Side-chain changes in a nanobody against a GATA-type domain-containing protein

The starting design was a 116-residue nanobody modelled against a GATA-type domain-containing protein from Acidobacteriota, possibly a single domain of it.

Target sequence: MAKSYYVGMELEAPCGRCKGETRHRIHTITDGTPERLICNSCGSVHKFRPERPAKPEAAPRAPRMATQAAPKPTASPSRFQELMIAEQAGAKAQPYSAAQRWDEGMWMDHPSFGLGRVQRRASRKVEVLFREGLKTLISA

Starting design: QLQLVESGGGLVQAGGSLRLSCTASGSADRFGWFRQGPGKEREFVAVILKSGGSEYYVDSVKGRFTISRDNAKNTLYLQMNSLKSEDTAVYYCAAFNYYKPNRQYWGKGTRVTVSS

All structures and binding outcomes here were computed, not measured. Numbering is sequential along each chain and follows no antibody scheme.

The binder's Y56 lay among target F80, M84, L115 and R131, with binder L49 nearby against target D109, G114 and L115. Binder F44 and V58 covered target I85, while binder Y57 and D59 hydrogen-bonded to target Q81. The binder's R30, S51, E55, F96 and Y98 made the other contacts.

1. The mutation E55→I replaced a binder glutamate whose backbone hydrogen-bonded to target R131. What it produced was far weaker predicted binding, and the starting design remained the working design. The mutant could not be placed reliably on the target. Since isoleucine can make the same backbone bond, the loss probably arose from the side chain's charge or shape.

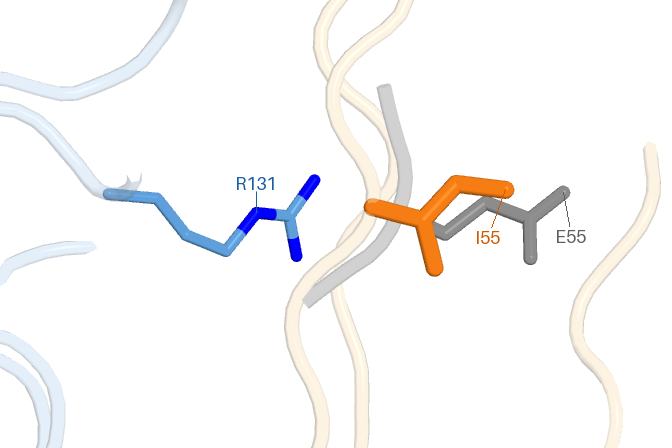
E55→I overlaid on the earlier pose near R131, with the old side chain gray, the new one orange and target residues blue. These views use one predicted model apiece and draw its polar contacts as dashes; the text counts only contacts that most of the models share.

2. Y98→N shortened a binder residue that lay against target P95 and D109 and hydrogen-bonded to the latter. With it applied, predicted binding was enhanced, and the mutant became the working design. N98 touched only P95, and binder L49 also lost contact with D109. Contacts alone did not explain the gain, though the ring may have crowded this region.

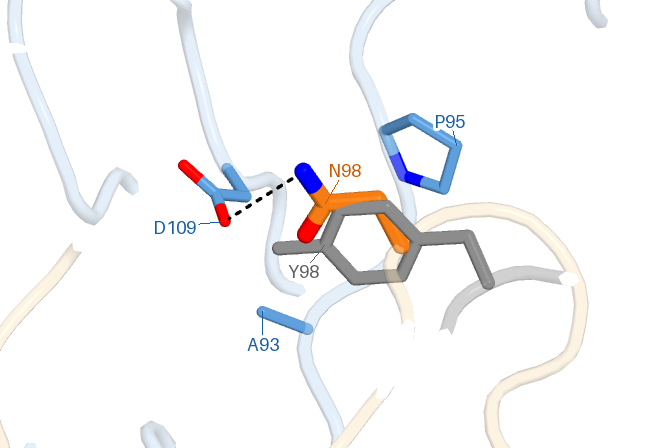
Y98→N beside target A93, P95 and D109.

3. L49→W put an indole in place of the binder leucine resting on target G114 and L115. Carrying it, the binder formed a far weaker predicted interaction than the working design, so leucine stayed. No dependable pose emerged. A side chain lying against a glycine is close to the target's backbone, which probably left little room for tryptophan.

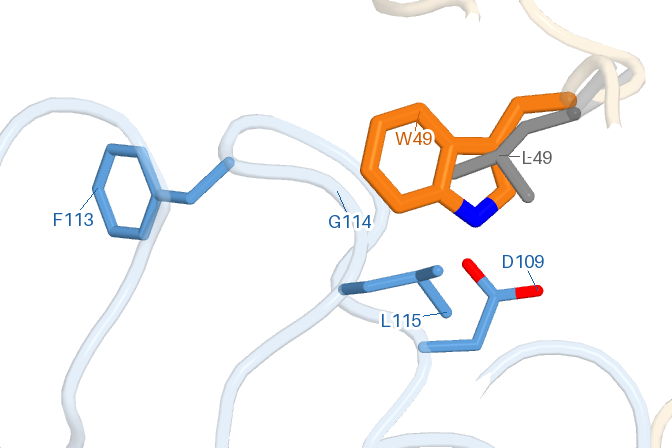
L49→W overlaid on the earlier pose, with target D109, F113, G114 and L115.

4. S51→R replaced a binder serine that, in the working design, hydrogen-bonded to the backbone of target P111. What it produced was tighter predicted binding, and it was carried forward with N98. R51 lay against P111 and hydrogen-bonded to the backbone of target D109. Its longer reach, and a positive charge near that aspartate, plausibly both helped.

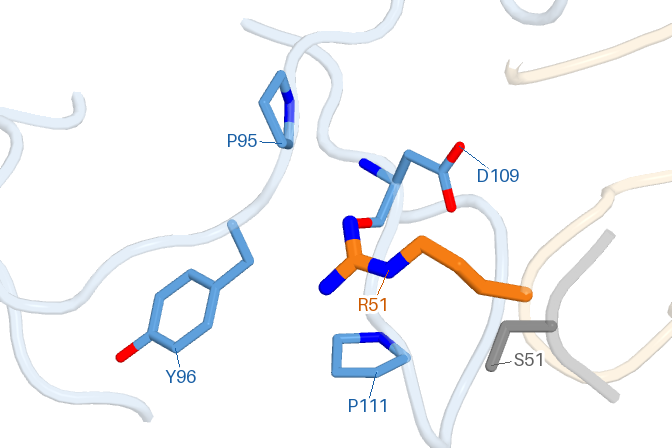
S51→R among target P95, Y96, D109 and P111.

5. E55→I was made again, now alongside N98 and R51, with the glutamate's backbone still bonded to target R131. With it applied, predicted binding was greatly reduced, and the glutamate was kept. I55 preserved the backbone bond, and binder L49 regained contact with target D109. These contacts did not account for the loss, which suggested a role for the carboxylate itself.

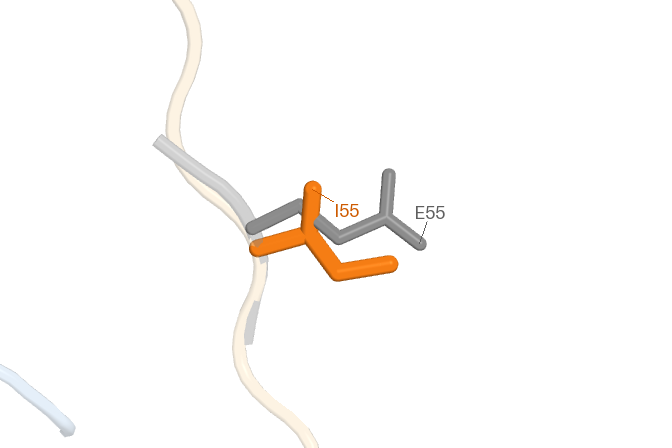
E55→I, with no target residue close enough to be drawn.

6. L49→F exchanged the binder leucine on target G114 and L115 for a single aromatic ring. Carrying it, the binder was predicted to interact far more weakly than the working design, which stood unchanged. The mutant's placement was uncertain. Phenylalanine is hydrophobic like leucine, so the likelier difficulty was its larger, rigid shape.

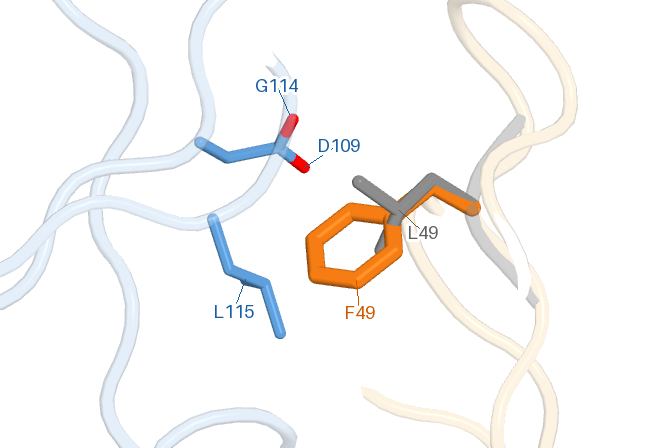
L49→F overlaid on the earlier pose, with target D109, G114 and L115.

7. Y56→R replaced the binder tyrosine that nestled among target F80, M84, L115 and R131 and hydrogen-bonded to the L115 backbone. What it produced was far weaker predicted binding, and it was discarded. No reliable complex was obtained. Arginine would presumably have brought a positive charge into a largely nonpolar site, next to the target's own R131.

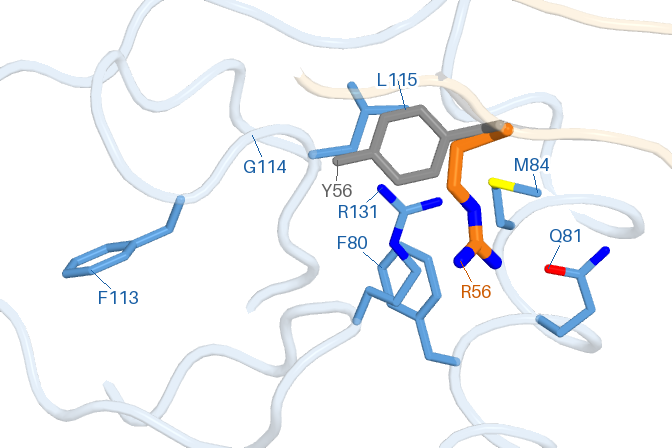
Y56→R overlaid on the earlier pose, with target residues including F80, M84, L115 and R131.

8. Y56→L offered the tyrosine's target neighbours, including F80, M84 and L115, a smaller aliphatic side chain. With it applied, predicted binding was sharply reduced, and tyrosine stayed. The new contacts could not be assigned with confidence. Hydrophobicity alone seemed insufficient, as leucine has neither the broad ring nor the hydroxyl.

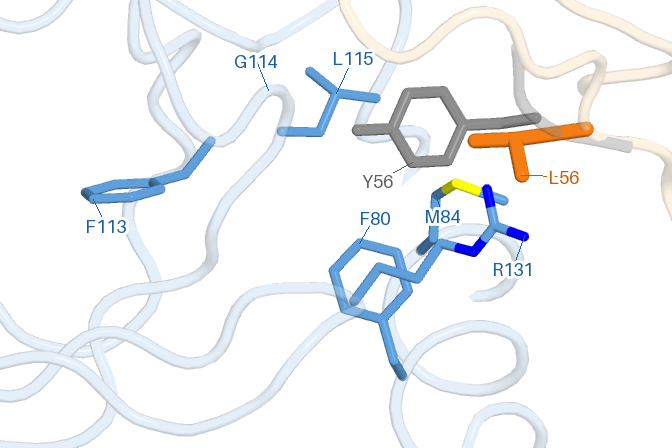
Y56→L with target residues including F80, M84, L115 and R131.

9. S54→D added a negative charge where the binder's serine only grazed target R131. Carrying it, the binder formed a far weaker predicted interaction than the working design, and the mutation was dropped. D54 brushed target F113, G114 and R131 without forming a salt bridge. The carboxylate may have been partly shielded from water without gaining a partner.

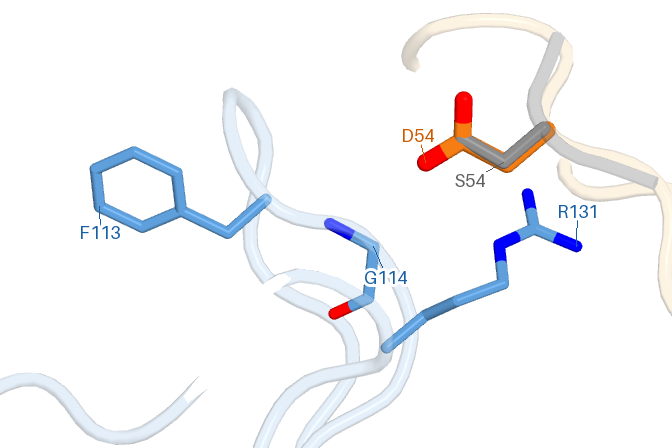
S54→D near target F113, G114 and R131.

10. R51→E reversed the charge of the binder residue that touched target P111 and hydrogen-bonded to the D109 backbone. What it produced was far weaker predicted binding, so arginine was retained. E51 still met P111 but lost the bond. Glutamate cannot donate to a backbone carbonyl and was probably also repelled by D109.

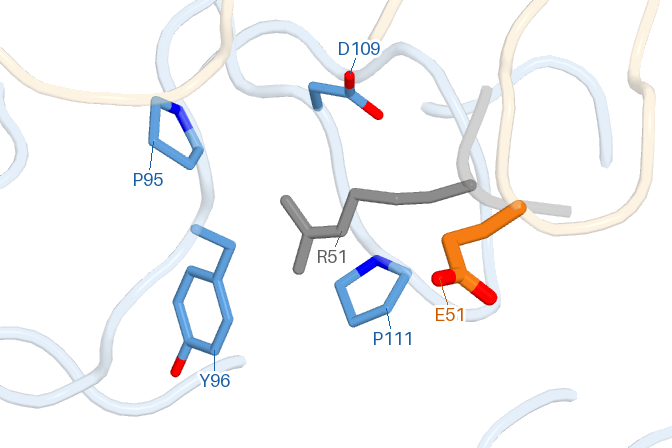
R51→E among target P95, Y96, D109 and P111.

11. R103→D reversed a binder charge that had no consistent contact with the target. With it applied, predicted binding was reduced, and it was not adopted. D103 likewise found no lasting partner, although binder N98 gained a hydrogen bond to target D109. The contacts left the decline unexplained; longer-range electrostatics or altered loop shape may have contributed.

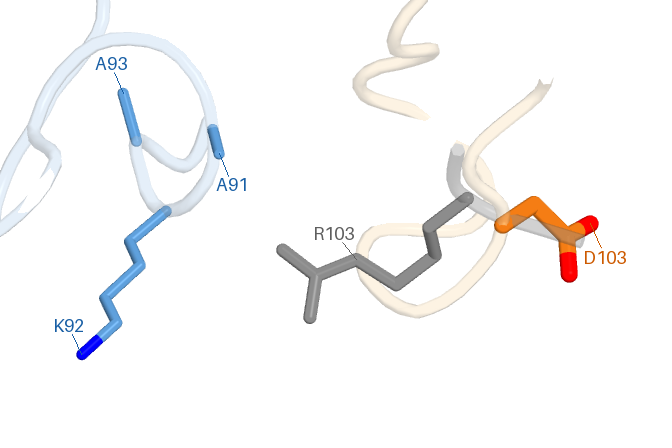
R103→D with target A91, K92 and A93.

12. R30→G removed a binder side chain that by now formed a salt bridge with target D109, lay along target G90 and A93, and hydrogen-bonded to both their backbones. Carrying it, the binder was predicted to interact far more weakly than the working design, and arginine stayed. No trustworthy pose was found. Glycine probably forfeited an anchor that joined charge pairing to backbone recognition, and may also have loosened the loop.

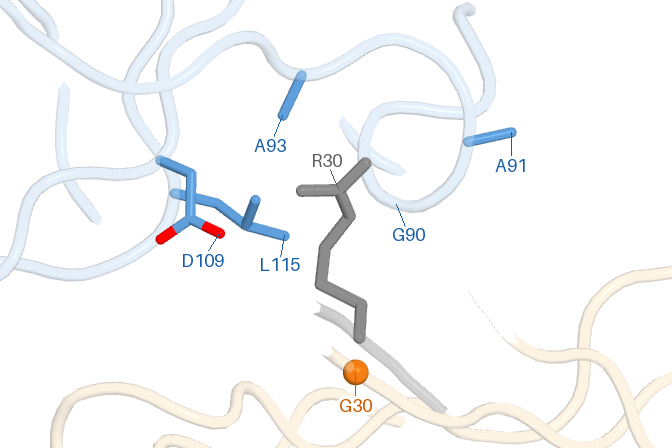
R30→G overlaid on the earlier pose, with target G90, A91, A93, D109 and L115.

13. S54→G removed the binder serine's side chain, at a position in only glancing contact with target R131. What it produced was far weaker predicted binding, and serine was kept. G54 made no persistent contact, and binder R51 no longer rested on target P111. Taken with the aspartate result, this suggested that serine helped shape the loop presenting its neighbours.

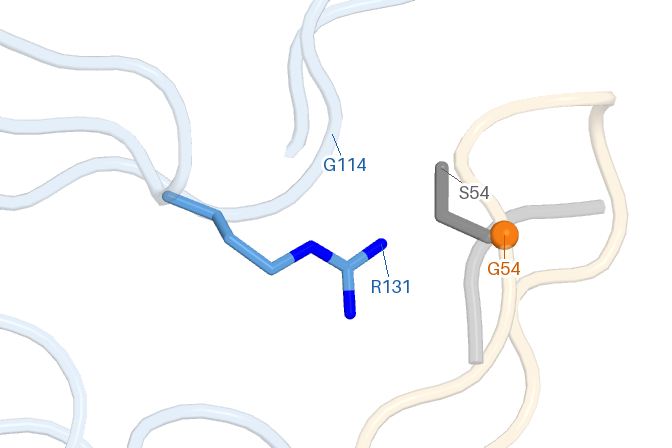
S54→G near target G114 and R131.

14. N98→Y restored the binder's original tyrosine, now in the presence of R51, where asparagine touched only target P95. With it applied, predicted binding was greatly reduced, and asparagine remained. Y98 spread over target A93, Q94 and P95 but did not recover its bond to D109. In both backgrounds the smaller residue fared better, perhaps because the ring hindered seating elsewhere.

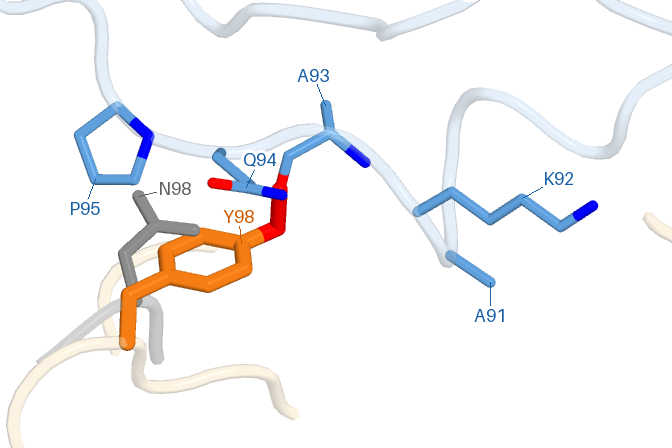
N98→Y with the earlier binder overlaid on the new pose, beside target A91 through P95.

15. Y56→N put a short amide in place of the binder tyrosine that contacted target F80, M84, L115 and R131. Carrying it, the binder formed a far weaker predicted interaction than the working design, and the mutant was set aside. Its pose was unresolved. Asparagine can hydrogen-bond, but probably could neither fill the site nor reach the L115 backbone.

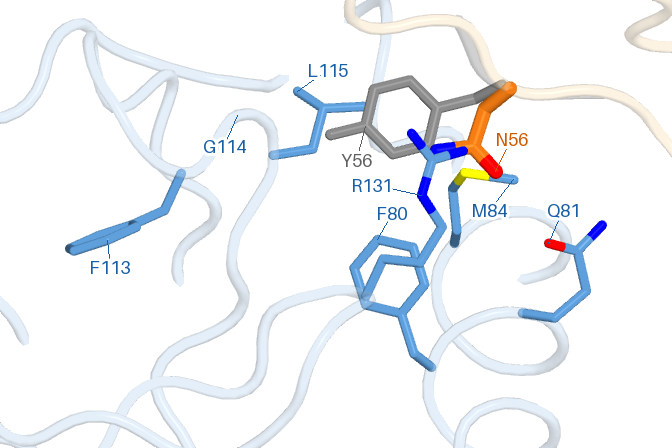
Y56→N overlaid on the earlier pose, with target residues including F80, M84, L115 and R131.

16. Y99→G removed a binder ring that had no stable contact with the target. What it produced was tighter predicted binding, and it joined N98 and R51 in the working design. The G99 backbone hydrogen-bonded to target Q94, while binder N102 gained bonds to Q94 and the backbone of target A93. Less bulk and greater backbone freedom probably let the loop settle against this stretch.

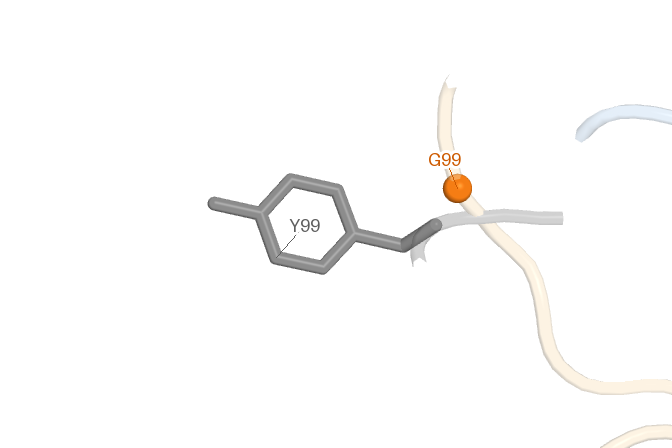
Y99→G with the earlier binder overlaid on the new pose and no target residue close enough to be drawn.

17. L49→W was repeated with R51 and G99 present, the binder's leucine still resting on target G114 and L115. With it applied, predicted binding was greatly reduced, and leucine was retained. Again the mutant could not be positioned reliably, suggesting that the changes elsewhere had made no room for a large ring.

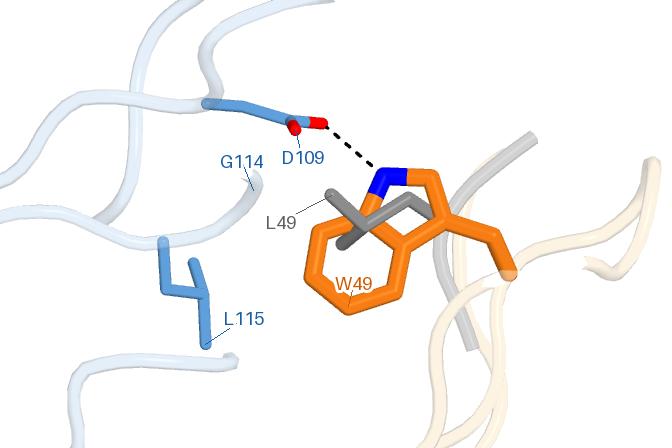
L49→W beside target D109, G114 and L115.

The best design overall carried S51→R + Y98→N + Y99→G. It was predicted to bind far better than the starting design, and its interface was modelled with confidence.

Final design: QLQLVESGGGLVQAGGSLRLSCTASGSADRFGWFRQGPGKEREFVAVILKRGGSEYYVDSVKGRFTISRDNAKNTLYLQMNSLKSEDTAVYYCAAFNNGKPNRQYWGKGTRVTVSS

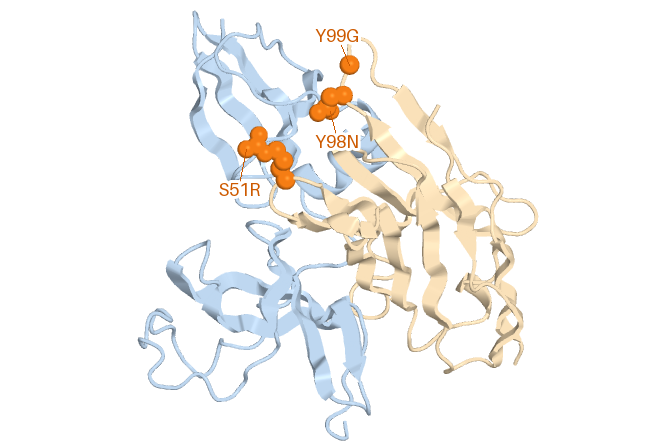
The final complex, with the target pale blue, the binder pale orange and the side chains that differ from the start as orange spheres.

The predictions favored a binder anchored by Y56, L49 and R30. Position 56 called for tyrosine, combining a ring against target F80, M84, L115 and R131 with a hydrogen bond to the L115 backbone; arginine, leucine and asparagine all fell far short. Position 49 suited leucine against target G114 and L115, and position 30 an arginine reaching both target D109 and the G90 and A93 backbones. Binder F44, Y57, V58, D59 and F96 also contacted helical parts of the target but were never varied.

Around these anchors, the predictions favored arginine at 51 near target P111 and D109, serine at 54, and glutamate at 55. In the final model, E55 formed a salt bridge with target R25 despite lying near target E10, a possible reason for its advantage over isoleucine. Asparagine at 98 and glycine at 99 were preferred beside target Q94 and P95, with binder N102 bonding to Q94 and the target backbone from A91 to A93. The changes to avoid, by these predictions, were aromatic bulk at 49, 98 or 99, acidic residues at 51, 54 or, less severely, 103, and glycine at 30 or 54.